User: The target is a branched-chain amino acid ABC transporter substrate-binding protein from Bacillota.

Target sequence: MSIIETNKIDAMGISKDEEGLILMLADHLDWKNEPEHLTLLQDKINAYLGFIESNQHSDTYPNIVFEYYVIDVRFKYKATENCLKFFEAINTQLREFNIQVVKSED

Starting nanobody, numbered sequentially along the chain: EVQLVESGGGLVQPGRSLTLSCAASGFTFDIAGKGWYRQAPGKQRELVAAIFNGGTKYADSVKGRFTISRDNAKNSIYLQMNSLRPEDTALYYCAALILSELNRYWGQGTQVTVSS

The predicted pose of the binder on its target:
């Protein structure tokens, strides 16, 4: 799966403590066009939030009520300062529902 | 149009209980994030309790005394407030967050006053 596939979760799994759902998002884009990149990332994150909101993970993990949710964005190219500010703005809206967006860099 | 209408506020004595209700319309109720918030005079609005997909979160100041619940058939959420204290005096707001849009909607608020 890739960032260009709409409405698909690239991968998901249960957290190590078995209380959370981890949704992985692969971001292979460079930052040459940061505004377009952030727009695509927002659209993909919204699709992931829609997946969580509609409880679609229950098709894979029936009868599990997760305590928290993590959208783990895995960047091929290091996230910019504006991307980090963008994540903070999103996380501020989600905090009381135990949902967060985090970055991972390889 | 999204609408959230709170009810159940009032004047109560310390140590008593009160139940707030919020009737919702104009969105897919059962899947939205939902919560109660409060604002005392001169203070910022703060989270009281939130519910999403069966999970709940409470402010530390209300844990063990307040309970959020929902009734999807009635498109309603409730806040059961037990062991009320003067510090719980505030305007209480119902709110909903549609996660896929990151849009938050607010009710008009219902006043709770805890006084002798």
């Amino acid at each position: 799966m890739s960032i260009i596939e709409t409405n698909k979760i690239d991968a998901m799994g249960i957290s190590k403590d078995e209380e959370g759902l981890i949704l992985m998002l692969a971001d292979h884009l460079d930052w040459k066009n940061e505004p377009e990149h952030l727009t695509l990332l927002q659209d993909k994150i919204n699709a992931y939030l829609g997946f969580i909101e509609s409880n679609q993970h229950s098709d894979t993990y029936p009868n599990i009520v997760f305590e928290y949710y993590v959208i783990d964005v895995r960047f091929k190219y290091k996230a910019t300062e504006n991307c980090l500010k963008f994540f903070e703005a999103i996380n501020t809206q989600l905090r009381e529902f135990n949902i967060q967006v985090v970055k991972s860099e390889d | 149009e999204v609408q959230l209408v709170e009810s159940g506020g009032g004047l109560v004595q310390p140590g008593r209980s009160l139940t707030l209700s919020c009737a919702a319309s104009g969105f897919t109720f059962d899947i939205a994030g939902k919560g109660w918030y409060r604002q005392a005079p001169g203070k910022q609005r703060e989270l009281v309790a939130a519910i999403f997909n069966g999970g709940t979160k409470y402010a530390d100041s209300v844990k063990g005394r307040f309970t959020i619940s929902r009734d999807n058939a009635k498109n309603s959420i409730y806040l059961q407030m037990n062991s009320l204290r003067p510090e719980d005096t505030a305007l209480y707001y119902c709110a909903a967050l549609i996660l896929s849009e990151l849009n938050r909607y607010w009710g008009q608020g219902t006043q709770v006053t805890v006084s002798s």

Reply: All structures and changes in binding described here are computed predictions, not measurements.

User: What does A32S+N53S do to the nanobody?

Reply: A32 in CDR1 grazes target E53, and N53 in CDR2 hydrogen-bonds to target N55 and Y69. The predicted effect is negative, so the starting design remains the current lead. The mutant cannot be placed reliably. Serine may be too short for the bonds N53 makes, though either substitution could be responsible.

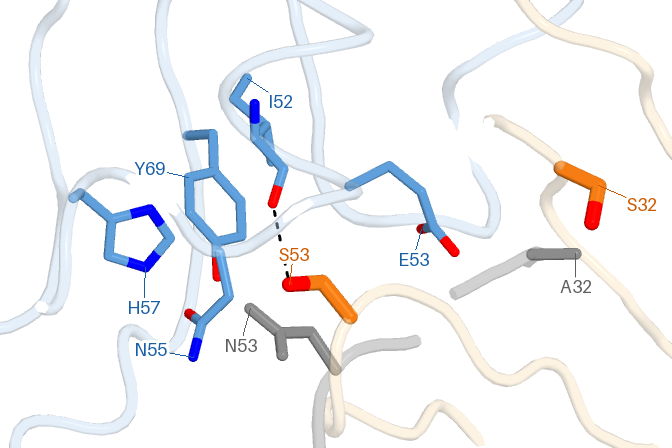
A32S+N53S near target E53, N55 and Y69, with old side chains gray, new ones orange and target residues blue. These views use one predicted model apiece and draw its polar contacts as dashes; a bond that most other predictions lack is treated as absent in the text.

User: And S100G+R104K, in CDR3?

Reply: S100 hydrogen-bonds to target E53, while R104 bonds to the backbone of target Q93 and forms a salt bridge with E96. The pair has a strongly negative predicted effect, with no dependable binding geometry. Glycine lacks the hydroxyl and lysine lacks arginine's branched tip, so both polar attachments may suffer.

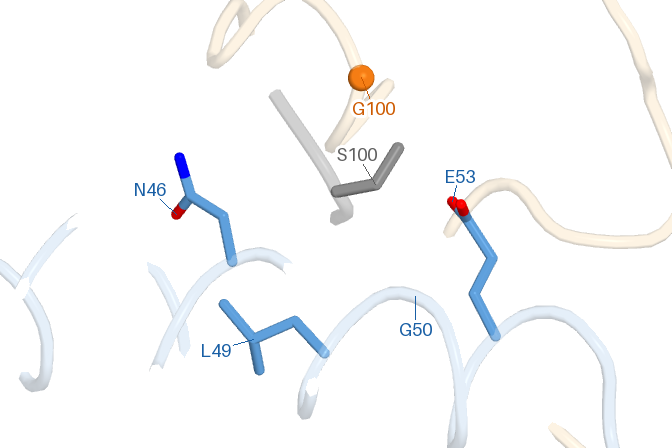
S100G, overlaid on the lead's pose, near target L49, G50 and E53.

User: What about N53S+S100N?

Reply: Binder N53 hydrogen-bonds to target N55 and Y69, and S100 to target E53. Here the prediction is negative, and the pose is uncertain. Both replacements are still polar, which suggests that side-chain length matters at one site or both.

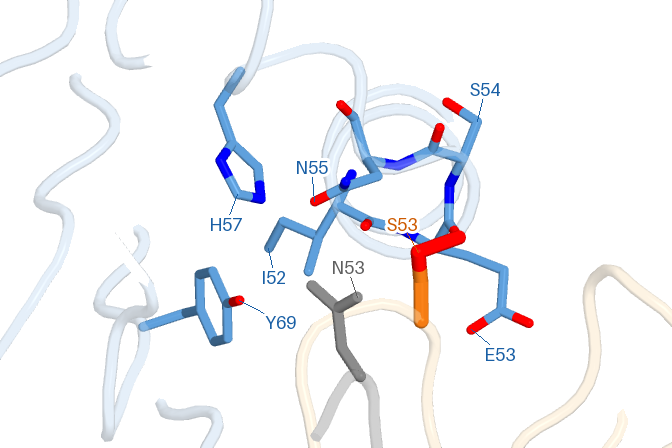
N53S beside target N55, H57 and Y69.

User: How does G33V+L99K fare?

Reply: G33 in CDR1 lightly brushes target F97. L99 in CDR3 lies against target E53 and I99, and its backbone bonds to E53. The predicted effect is strongly negative, and no trustworthy pose emerges. Valine may crowd F97, or lysine may bring charge into a nonpolar patch.

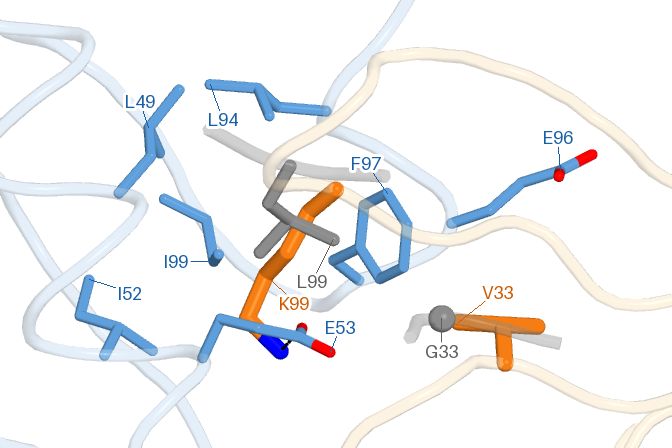
G33V+L99K among target E53, L94, F97 and I99.

User: What happens with A32Y alone?

Reply: A32 makes only marginal contact with target E53. Tyrosine comes out negative in the prediction. With no reliable pose, contacts cannot explain this, although the ring might be hard for CDR1 to accommodate.

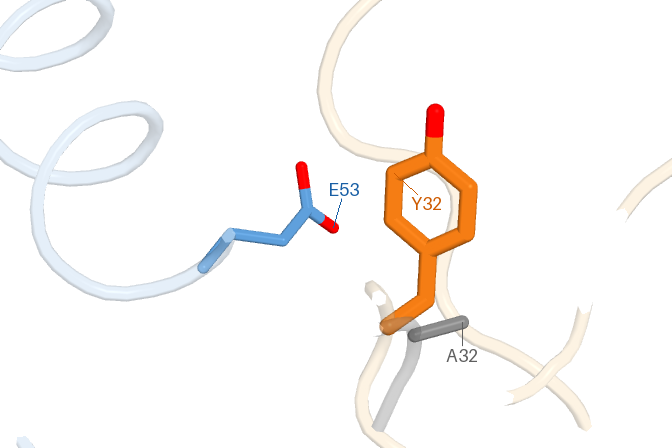
A32Y, overlaid on the lead's pose, beside target E53.

User: And K34G, also in CDR1?

Reply: K34 just reaches target F97. The predicted effect is large and negative, and the mutant's placement is unresolved. So faint a contact hardly accounts for that; glycine may instead loosen the loop.

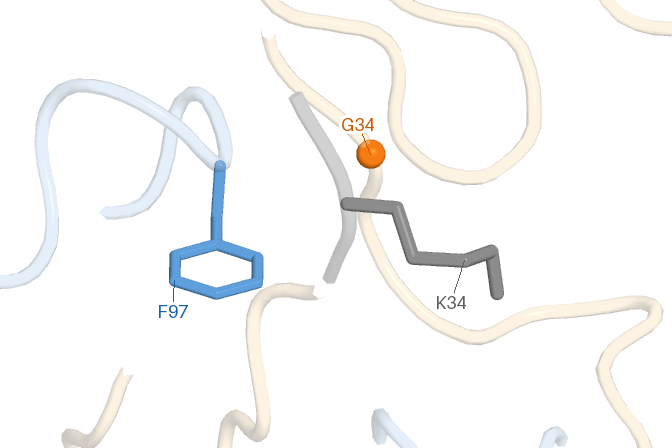
K34G next to target F97.

User: What does G55K do?

Reply: G55 in CDR2 has no consistent contact with the target. The predicted effect is positive, making this mutant the current lead. K55 lies along target V65 and E67 and forms a salt bridge with E67. Its length and charge probably extend the interface to an acidic loop residue beyond glycine's reach.

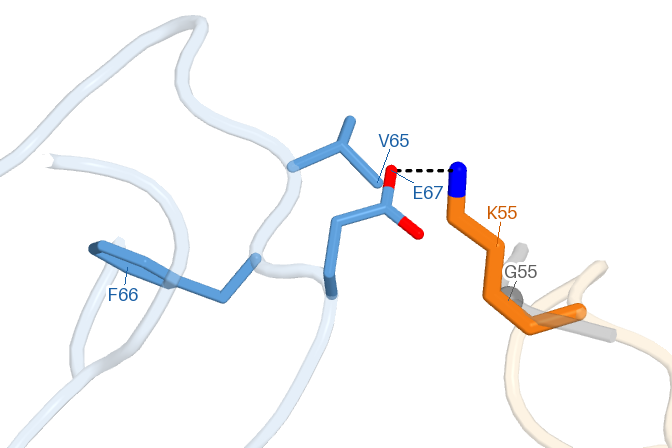
G55K beside target V65, F66 and E67.

User: With K55 in place, what about F52M?

Reply: F52 in CDR2 nestles against target I52, F97 and I99. Replacing it has a negative predicted effect. Methionine retains F97 and I99 but loses I52, and binder N53 loses its hydrogen bond to target Y69. A broad, rigid ring seems to fill this hydrophobic patch better than a flexible chain.

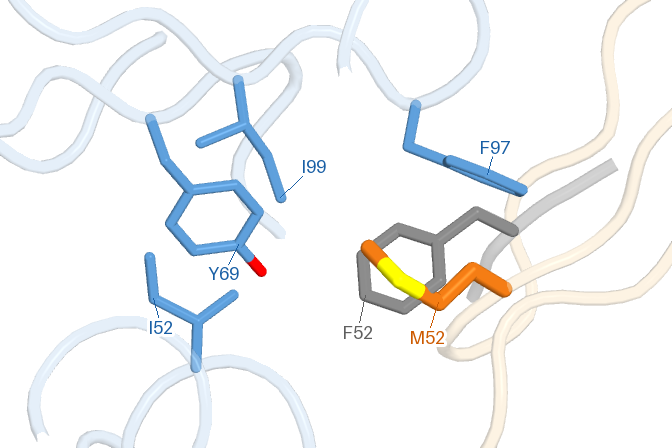
F52M among target I52, Y69, F97 and I99.

User: How does K55L+L102E compare with the current lead?

Reply: K55 touches target V65 and pairs with E67, while L102 in CDR3 rests on target I90 and L94. The prediction is strongly negative, with no credible pose. Leucine cannot form the salt bridge, and glutamate would put charge against a hydrophobic helix face. Either could contribute.

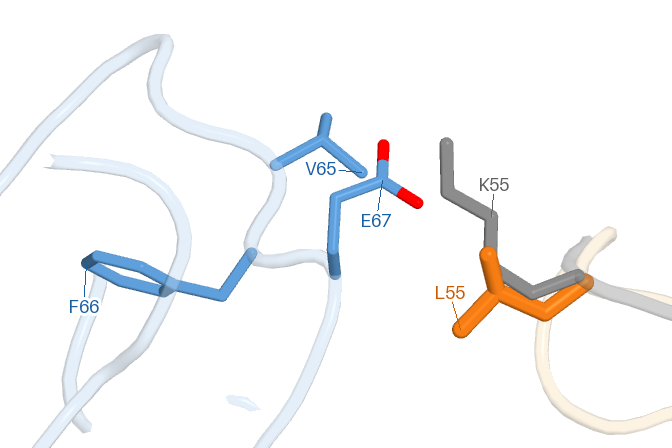
K55L, overlaid on the lead's pose, near target V65, F66 and E67.

User: What about I31N?

Reply: I31 in CDR1 leans on target E53. The predicted effect is strongly positive, and I31N joins G55K in the current lead. N31 touches the same residue, so the contacts do not explain the size of the gain. A polar amide may suit the surroundings of a glutamate better than a hydrocarbon does.

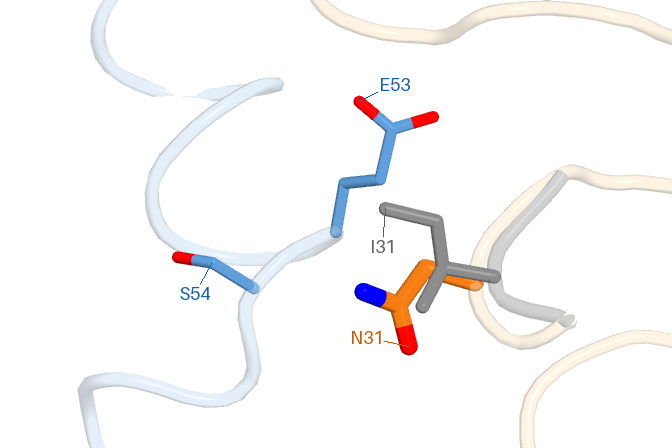
I31N beside target E53 and S54.

User: And A50V?

Reply: A50 in CDR2 sits against target E96 and F97. Valine's predicted effect is negative. It keeps both contacts, and others appear: binder Y37 presses against target E96, binder K57 hydrogen-bonds to target N98, and binder L102 reaches target L49. These gains do not explain the result, but the extra bulk may strain a close fit.

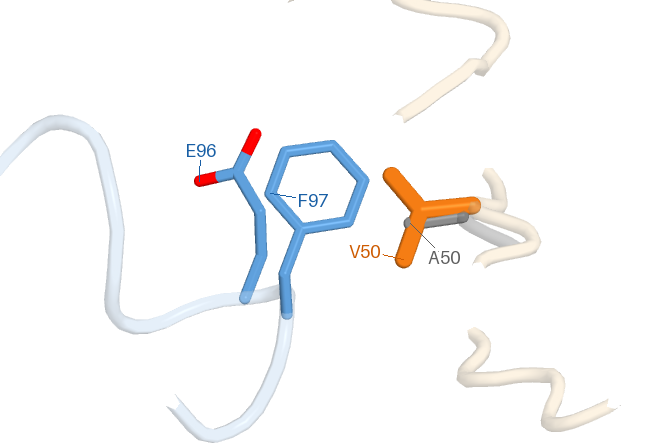
A50V against target E96 and F97.

User: What does I98Y do?

Reply: I98 in CDR3 only skims target E53. The substitution is strongly negative in the prediction. Tyrosine finds no lasting partner, binder A50 loses target E96, and binder L99 loses both its packing and its backbone bond with target E53. I98 therefore probably helps shape the loop that positions L99.

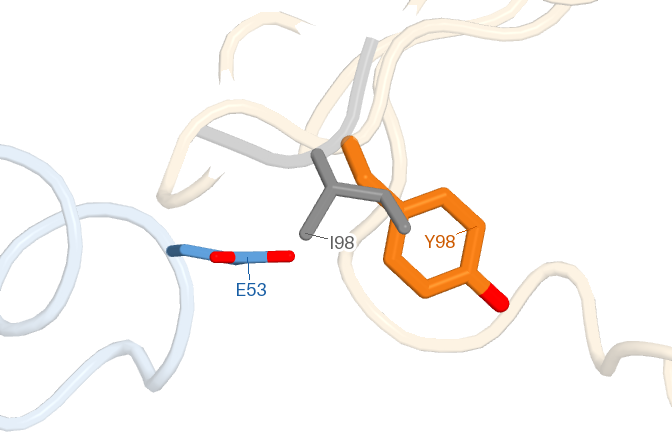
I98Y near target E53.

User: How about G33L by itself?

Reply: G33 is at the edge of contact with target F97. Leucine brings a large negative predicted effect and leaves the pose undetermined. Together with the earlier mutant containing G33V, this suggests too little room for a bulky, branched side chain.

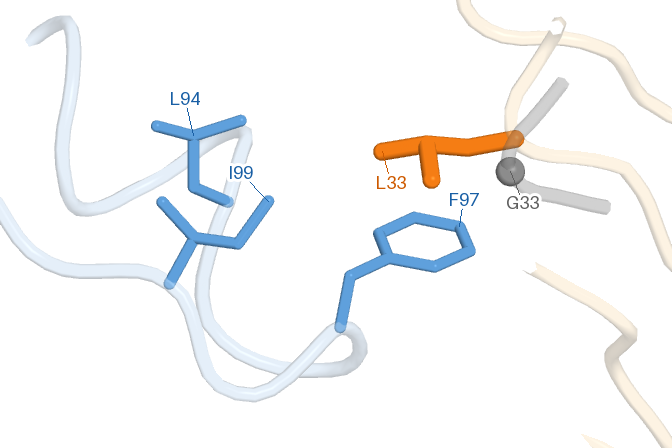
G33L near target L94, F97 and I99.

User: What happens with L102N?

Reply: In the current lead, L102 covers target I90, Q93 and L94. The predicted effect is strongly negative. N102 makes only glancing contact with target N46, I90 and Q93, although binder N31 gains a hydrogen bond to the backbone of target E53. Lost hydrophobic packing on the helix is the likely cost.

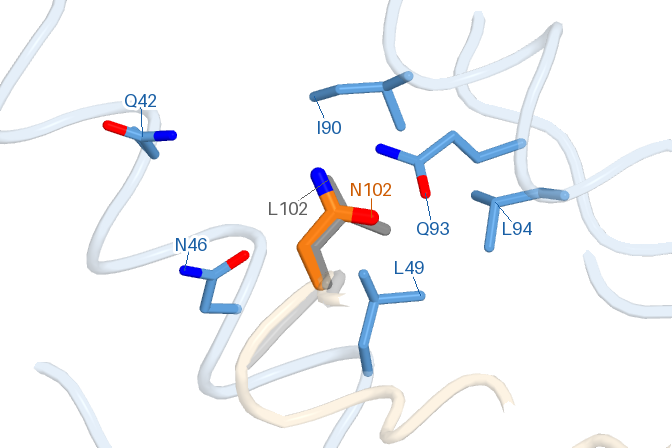
L102N among target N46, I90, Q93 and L94.

User: And K34P+L102I?

Reply: K34 grazes target F97, and L102 meets target I90, Q93 and L94. For this pair the prediction is strongly negative, without a reliable structure of the complex. Proline could distort the backbone, or isoleucine's earlier branch could fit the helix poorly. The two effects cannot be separated.

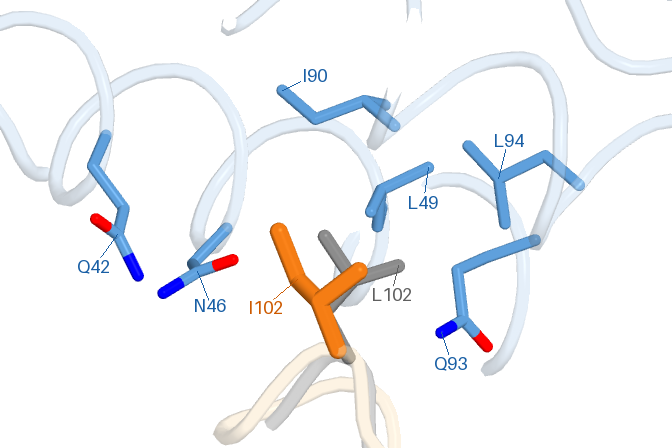
L102I near target L49, I90, Q93 and L94.

User: What about F52E+L97V?

Reply: Binder F52 contacts target I52, F97 and I99, and L97 in CDR3 also rests against target F97. A strongly negative effect is predicted, and the binding mode is unclear. Glutamate would be costly to bury among these nonpolar residues, and the shorter valine might fall short of the ring.

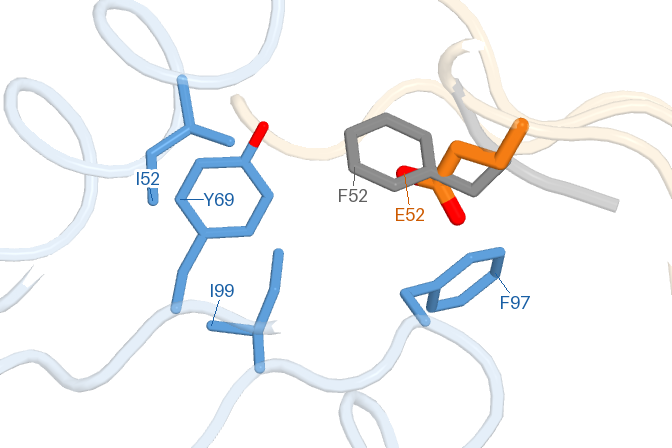
F52E among target I52, Y69, F97 and I99.

User: How does G33A+K34M fare?

Reply: Both CDR1 residues make faint contact with target F97. The predicted effect is positive, so both substitutions enter the current lead. A33 now sits against F97, while M34 still only brushes it. Binder N31 loses its contact with target E53, and S100 loses a hydrogen bond there. A methyl group may fill a gap too small for valine or leucine, but neither substitution is tested alone, so the credit belongs to the pair.

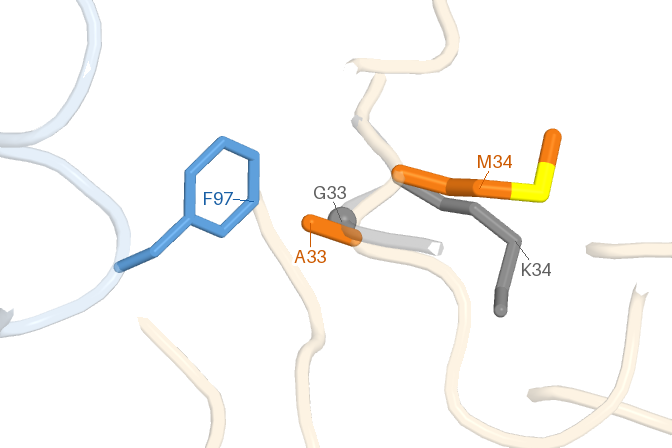
G33A+K34M beside target F97.

User: What does K55R+L102N do?

Reply: K55 forms a salt bridge with target E67, and L102 now contacts target L49, I90, Q93 and L94. The predicted effect is large and negative. R55 preserves the bridge, while N102 touches I90 and hydrogen-bonds to Q93 but loses L49 and L94. Since L102N is also unfavorable alone, it is the likelier cause.

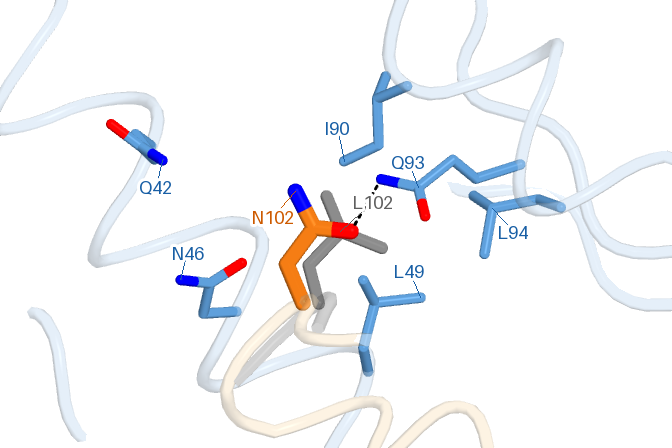
L102N among target L49, I90, Q93 and L94.

User: Which design comes out best overall?

Reply: It is I31N+G33A+K34M+G55K, which has a confidently modelled interface and is predicted to bind far better than the start.

Its sequence: EVQLVESGGGLVQPGRSLTLSCAASGFTFDNAAMGWYRQAPGKQRELVAAIFNGKTKYADSVKGRFTISRDNAKNSIYLQMNSLRPEDTALYYCAALILSELNRYWGQGTQVTVSS

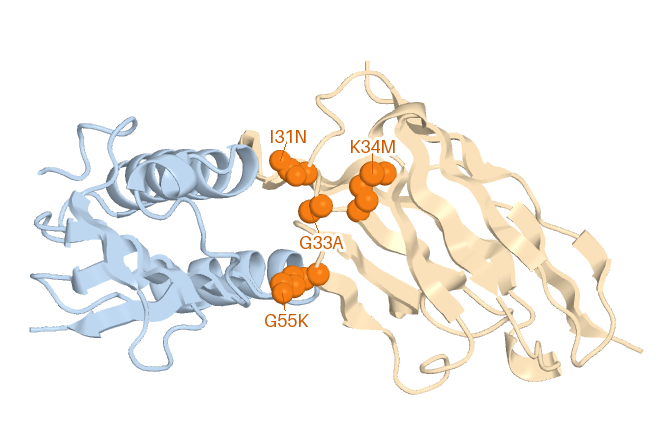
The whole final complex, with the target pale blue, the binder pale orange and side chains that differ from the start as orange spheres.

User: What does this target want from a binder?

Reply: The predictions favor a closely fitted hydrophobic center. Binder A33, A50, F52 and L97 surround target F97, binder L99 meets target L49 and I99, and binder L102 covers the helical surface around target I90 and L94. Among the residues tried, the preference is for an aromatic ring at binder position 52, leucine at 102 and small side chains at 33 and 50.

Around that center, they favor polar partners. Binder Y37 and R104 engage target E96, binder N53 bonds to target Y69, and binder K57 bonds to the backbone of target R95. The backbone of binder L99 and S100 holds target E53. These bonds are not tested individually, whereas single substitutions support asparagine at binder position 31 and a long, positive side chain at 55, facing target E67.

They disfavor polar or charged residues in the hydrophobic center, bulk at binder positions 32, 33 and 50, and glycine or possibly proline at 34. They also favor keeping binder I98 over tyrosine, a reminder that a residue with little target contact may still support its neighbors.